User: The target is a SnoaL-like domain protein from Marinomonas.

Target sequence: MNILALSDDEIRDLAEQIWGDMVKGANSKDWALYSKYMLPESADEQARAAVEHQWQYSKMFTSLTEEREFLSVLRQGDHVVVLWKQWSSKVEGDFLVMLYLKSIADEVKVIGSWIR

Starting minibinder: SEEEVVRAIERAAEEVAREEGLKFTLKPVEKDGRLTVFVFLWDEDDMPVAGVAVPVPEMRAEDVEEKLKRLLRRLLAAGEFSPLNIPTLTPND

A model of the two together, with the target as the first chain:
Amino acid sequence: MNILALSDDEIRDLAEQIWGDMVKGANSKDWALYSKYMLPESADEQARAAVEHQWQYSKMFTSLTEEREFLSVLRQGDHVVVLWKQWSSKVEGDFLVMLYLKSIADEVKVIGSWIR
Amino acid sequence: SEEEVVRAIERAAEEVAREEGLKFTLKPVEKDGRLTVFVFLWDEDDMPVAGVAVPVPEMRAEDVEEKLKRLLRRLLAAGEFSPLNIPTLTPND
């Protein structure tokens, strides 16, 4: 599957599944679920330790709401970026989520995630 | 020594955090005998605002403090944080 060839709606449907699993993983501190769609080399012991450390300290990252507002799909070279307005149940405010997705060996993989 | 590098990392993190009114944490991670120290800066709401991975064996104690401070200040100025894409300090930074 080449994600760049999909429609915005098809990309959104995939991204909602992926980010939804990542939200559930972060809220339950479940690394396997959070990292389910990452490249194996990106989901190494160091990445796990860094993410689990953040879960220890961040109220926001471990209390993300299931509700979120889809904003857009951006096509950037060999990957796409999916944008949401995301909320937390413990920290007030709107947070911008940018989820970076790329097709590798016909599978859609998470190659990055940003929260602002 | 690794101990000297880790202390320099801590001094750099503490200084930048103090300058900006932030908190800091260090998370040492060892793999295959190689130590990496993750540095995180946090605001008063426990929102992470910067992160750097420091591969200790690749660093010299005499210059890691200034290089780490420069990178942390640059990340804070950019105003973005990625939980998954933590930049790595390199000897040439």

Advisor: All structures and binding effects here are predictions, not measurements, and may be mistaken.

User: What does F81D do in the binder?

Advisor: It is predicted to destabilize the complex greatly, so the starting design remains the running best. F81, in a binder loop, rests against target Q54 and F61 and forms a backbone hydrogen bond with target I115. With aspartate, the binder cannot be placed reliably. A short, charged group is probably a poor substitute for a ring at this partly nonpolar site.

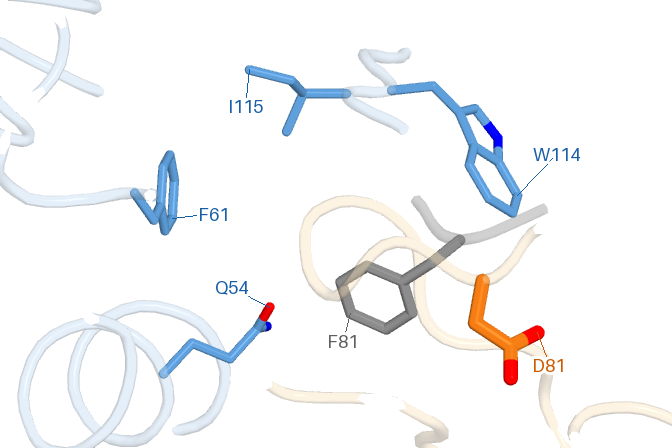
Binder F81D is shown with the old side chain in gray, the new one in orange, and target Q54, F61, W114 and I115 in blue. The close-ups each come from a single predicted structure, whose polar contacts are dashed; the text counts only contacts that most of the models share.

User: What about K27Q, on the first strand?

Advisor: Predicted binding is sharply reduced, and lysine stays. Both side chains lie against target H53, but elsewhere binder E80 loses contact with target W114. The local contacts do not explain so large a drop, though the missing positive charge may matter.

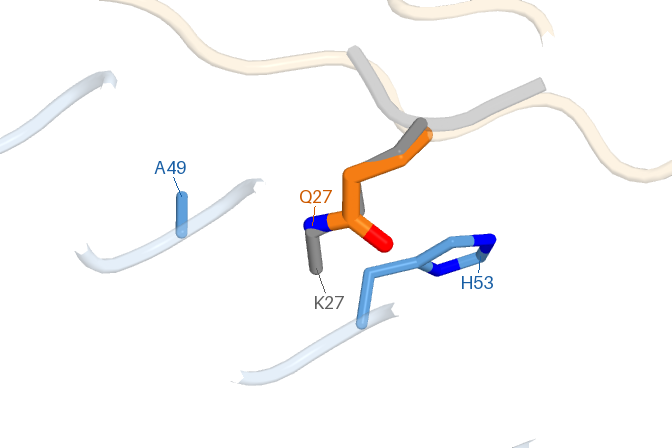
Binder K27Q is shown beside target A49 and H53.

User: How does F81Y fare?

Advisor: It is predicted to stabilize the complex and becomes the running best. Tyrosine keeps the ring contacts with target Q54 and F61 and the backbone bond to I115, while adding a hydrogen bond to Q54. The gain plausibly comes from a hydroxyl that finds a polar partner without sacrificing aromatic packing.

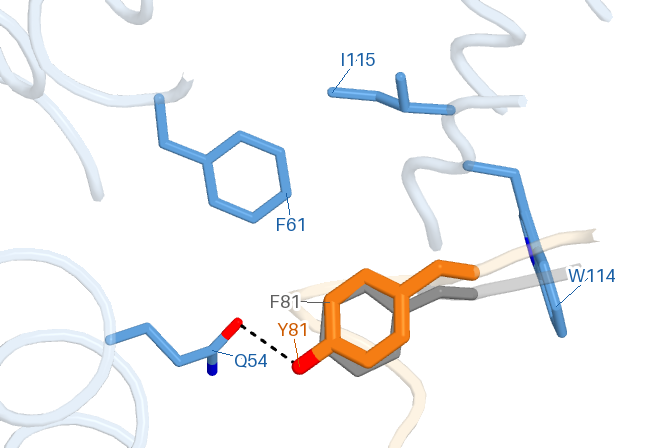
Binder F81Y appears with target Q54, F61, W114 and I115.

User: And F38L, on the second strand?

Advisor: Predicted binding is reduced, so F38 is kept. Leucine still meets target Q46 and A50 and also reaches A49, while binder E80 gains a salt bridge to target R116. However, binder V29 and T36 lose their hold on target Q46, and binder N85 loses its packing against target W114. The larger ring may help seat the neighboring residues.

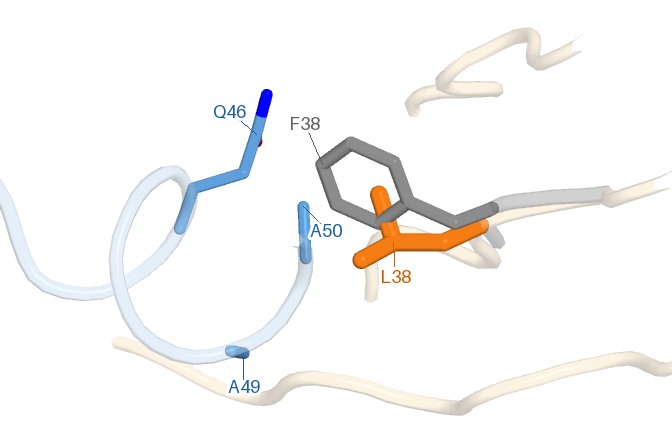
Binder F38L is drawn near target Q46, A49 and A50.

User: What happens with N85S?

Advisor: This variant is predicted to destabilize the complex substantially and is set aside. In the running best, loop residue N85 hydrogen bonds to the backbone of target I111 and S113 and leans on W114. Serine only grazes W114, and a new salt bridge between binder E80 and target R116 does not compensate. Serine is probably too short to reach the same backbone groups.

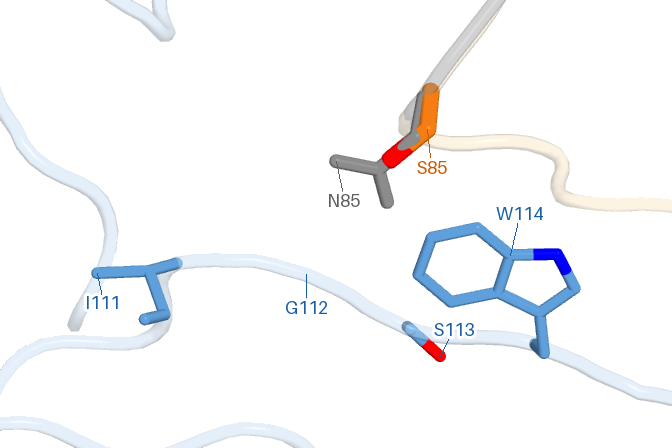
Binder N85S is shown alongside target I111, G112, S113 and W114.

User: What is the effect of P48M?

Advisor: Predicted binding is greatly reduced, and proline stays. P48, in a binder loop, sits against target F61. Methionine meets target Q54 instead, and binder Y81 loses its packing against both Q54 and F61. This suggests that the longer side chain intrudes on the site the tyrosine uses.

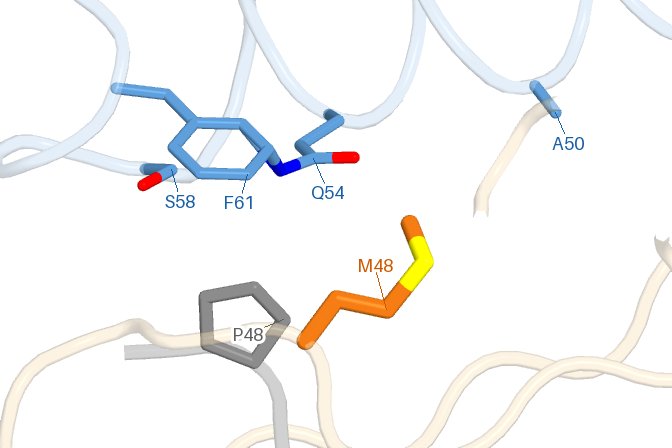
Binder P48M appears among target A50, Q54, S58 and F61.

User: How about N85E?

Advisor: It is predicted to destabilize the complex severely, leaving the running best as it is. Asparagine's bonds to the backbone of target I111 and S113 and its packing against W114 give way to faint contact with I111 and G112. Glutamate cannot donate hydrogen bonds as an amide does, and its charge may be unwelcome near backbone carbonyls.

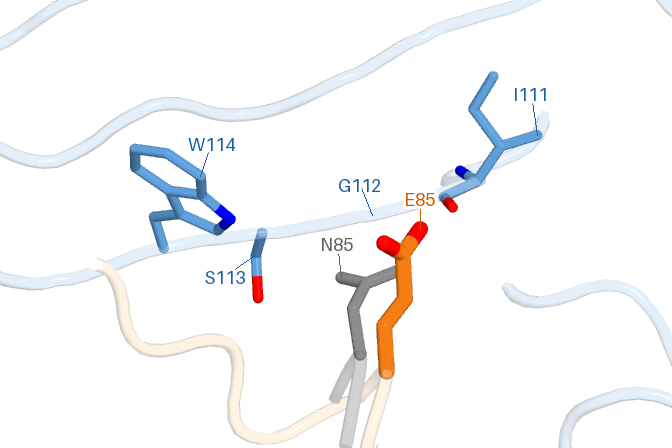
Binder N85E is drawn with target I111, G112, S113 and W114.

User: What does G51A do, on the third strand?

Advisor: Predicted binding is improved, making F81Y+G51A the running best. Neither glycine nor alanine has a persistent contact with the target, so the interface offers no direct explanation. The methyl group might stiffen the strand or fill a small space within the binder.

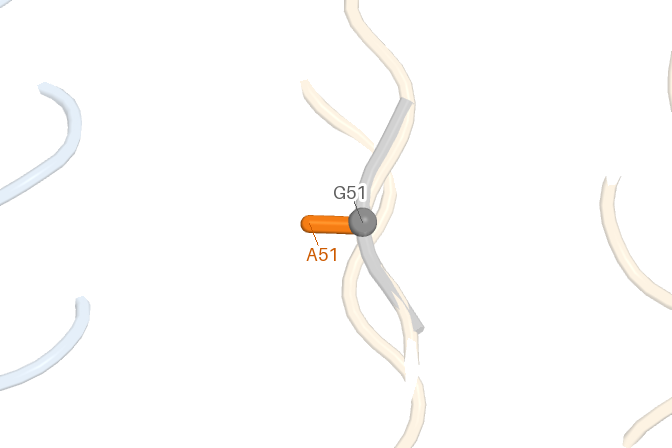
Binder G51A is shown with no target residue close enough to draw.

User: And P48S?

Advisor: This replacement is predicted to destabilize the complex and is not carried forward. Proline's contact with target F61 disappears, and serine finds no lasting partner. Binder Y81 also loses target F61, and binder E80 loses target W114, although binder D46 gains a salt bridge to target K59. Proline's rigid, nonpolar ring may help organize the packing around F61.

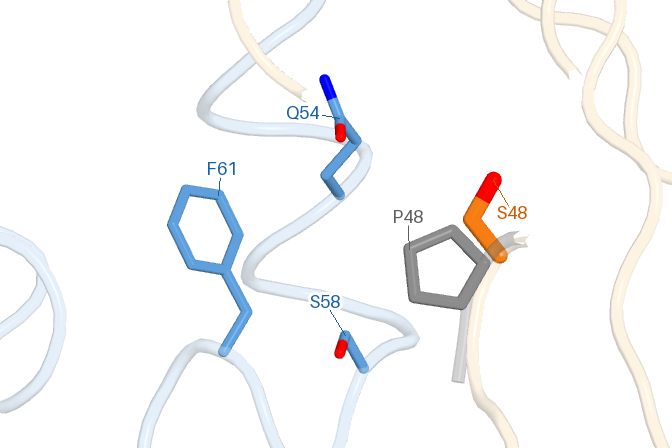
Binder P48S appears beside target Q54, S58 and F61.

User: How does P83M compare with the running best?

Advisor: Predicted binding is much reduced, so P83 remains. This loop proline touches target F61 and hydrogen bonds through its backbone to target Q54. Methionine preserves both interactions and adds a backbone bond with target S113, so the contacts do not account for the result. One possibility is that proline's restricted backbone holds the loop in a useful shape.

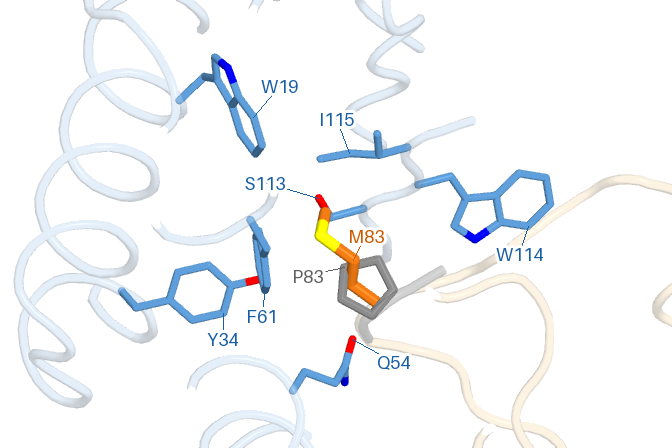
Binder P83M is shown among target W19, Y34, Q54, F61, S113, W114 and I115.

User: What comes of N85M?

Advisor: It is predicted to destabilize the complex, and asparagine is retained. Methionine lies against target G112 and W114 but lacks asparagine's hydrogen bonds to the I111 and S113 backbone. Its nonpolar contact may recover part of the loss, which would fit a smaller penalty than with serine or glutamate.

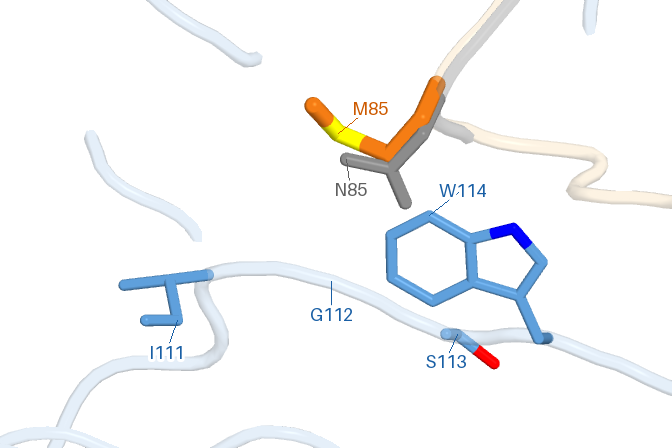
Binder N85M appears next to target I111, G112, S113 and W114.

User: What about F40Y, on the second strand?

Advisor: Predicted binding is drastically reduced, and the variant is dropped. F40 nestles against A50, H53 and Q54 on a target helix. With tyrosine, no dependable bound arrangement emerges. The site may offer neither room nor a partner for the hydroxyl, in contrast to binder position 81.

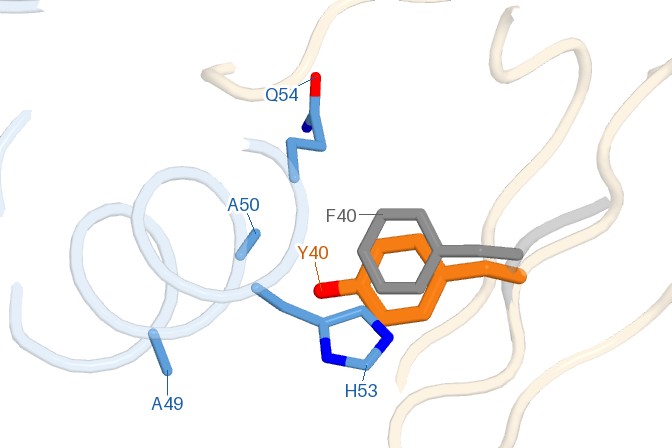
Binder F40Y is drawn with target A49, A50, H53 and Q54.

User: How does L84I turn out?

Advisor: It is predicted to stabilize the complex, and the running best becomes F81Y+G51A+L84I. Leucine at this loop position contacts target Y34, M38 and S113. Isoleucine keeps Y34 and S113 and trades M38 for G112. Branching closer to the backbone may give a snugger fit against that target strand while keeping the side chain hydrophobic.

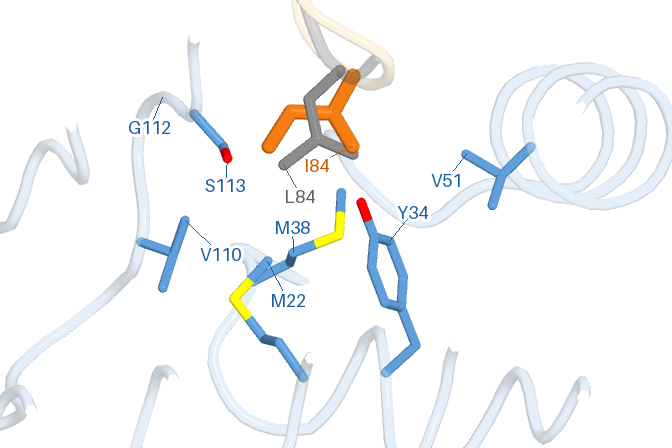
Binder L84I is shown amid target M22, Y34, M38, V51, V110, G112 and S113.

User: What does L26K do?

Advisor: Predicted binding is essentially unchanged, so the running best keeps leucine. Either residue at this first-strand position only brushes target H53. That marginal involvement probably explains why swapping a nonpolar side chain for a charged one matters so little.

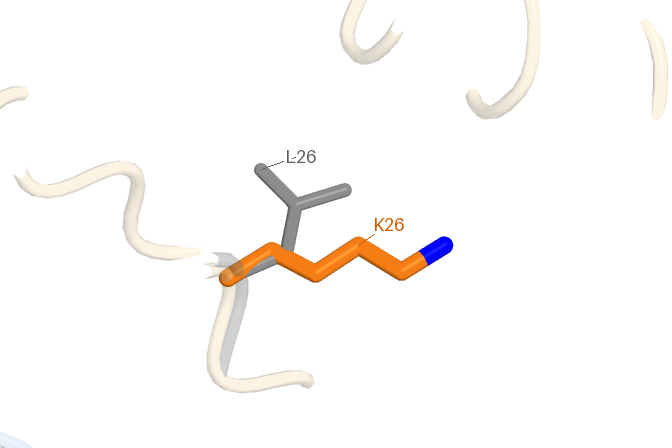
Binder L26K appears with no target residue near enough to include.

User: And K27R?

Advisor: The complex is predicted to be about as stable as before, and K27 stays. Arginine rests against target H53 just as lysine does. Taken with the glutamine variant, this suggests that the position favors a long, positively charged side chain, although no salt bridge to the target appears there.

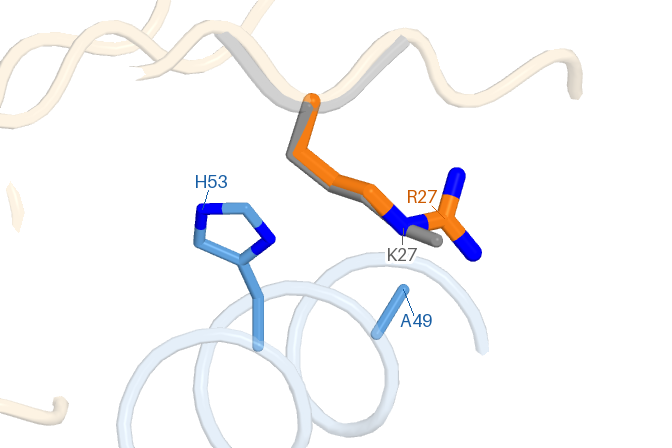
Binder K27R is drawn alongside target A49 and H53.

User: What happens with P48K?

Advisor: It is predicted to destabilize the complex strongly and is not adopted. Lysine exchanges proline's contact with target F61 for a hydrogen bond to target Q54, and binder Y81 loses its packing against Q54. A salt bridge gained between binder K31 and target D44 does not offset this. Methionine, serine and lysine all disturb Y81, so proline probably supports that ring's placement.

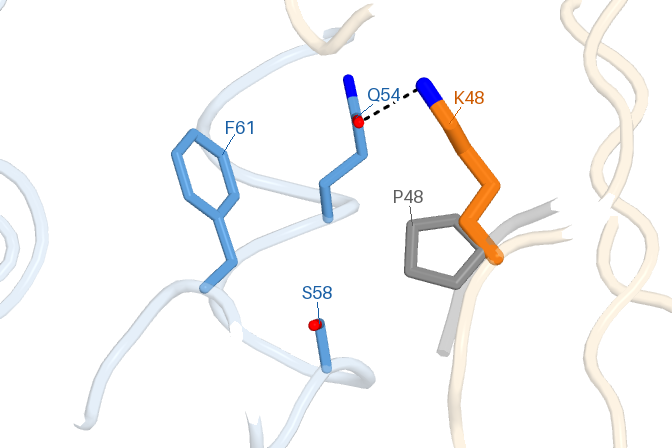
Binder P48K is shown near target Q54, S58 and F61.

User: What is the outcome for D45N?

Advisor: Predicted binding is about the same, and the running best retains aspartate. D45, in a binder loop, skims target K59 and V91, whereas asparagine settles more closely against V91. Neither the charge nor the closer contact seems to count for much here.

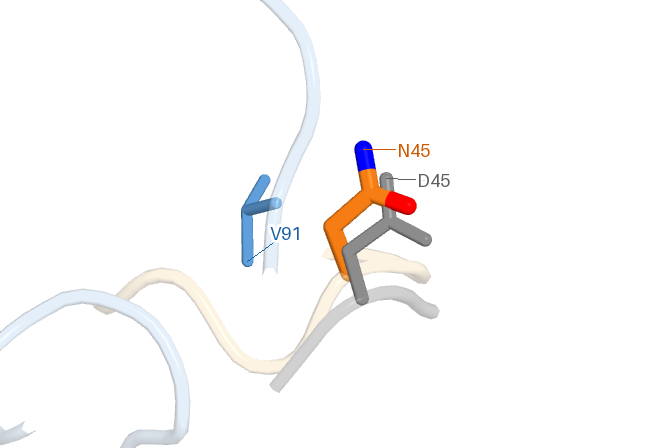
Binder D45N appears beside target V91.

User: How about F40T?

Advisor: Predicted binding is greatly reduced, so F40 is kept. Where phenylalanine covers target A50, H53 and Q54, threonine leaves the binder without a trustworthy placement. It is probably too small and polar to cover that helix surface. Since tyrosine also fares badly, the site appears to need a closely fitting, nonpolar ring.

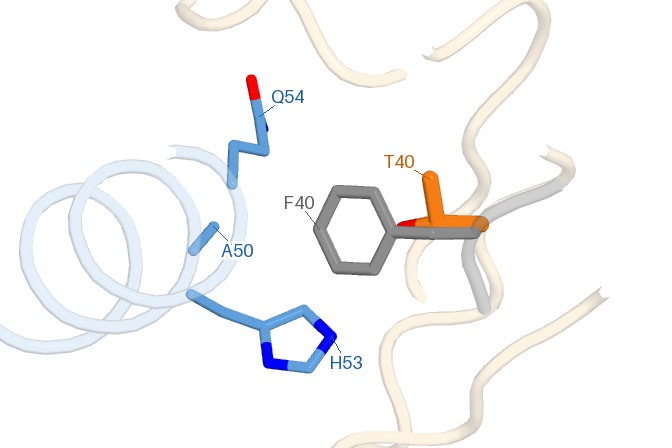
Binder F40T is drawn near target A50, H53 and Q54.

User: Which design is best overall?

Advisor: It is G51A+F81Y+L84I, whose predicted binding is greatly improved over the start and whose interface is modelled with confidence.

Final sequence: SEEEVVRAIERAAEEVAREEGLKFTLKPVEKDGRLTVFVFLWDEDDMPVAAVAVPVPEMRAEDVEEKLKRLLRRLLAAGEYSPINIPTLTPND

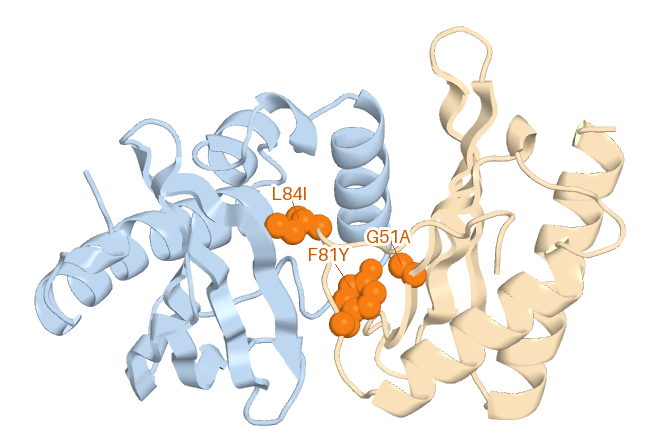
The whole final complex shows the target in pale blue, the binder in pale orange, and the side chains from G51A+F81Y+L84I as orange spheres.

User: What does this target want from a binder?

Advisor: The predictions favor a sheet that covers the target helix from Q46 to Y57 with aromatic side chains, namely binder F38, F40 and W42, though W42 is not varied here. Around them, binder T25 and T36 hydrogen bond to target H53 and Q46 respectively, and lysine or arginine suits binder position 27.

They also favor a loop that follows the target strand from I111 to R116. Binder Y81 combines ring packing with a hydrogen bond to target Q54, binder I84 supplies a branched hydrophobic group near target Y34, and binder S82 and N85 bond to the target backbone. Binder E80 pairs with target R116, while prolines at binder positions 48 and 83 meet target F61. Away from direct contact, alanine is preferred to glycine at binder position 51.

The predictions argue against aspartate at binder position 81, glutamine at 27, leucine at 38, and tyrosine or threonine at 40, as well as against giving up either proline or the N85 amide. A new salt bridge or hydrogen bond does not improve predicted binding in the variants where established packing is lost along with it.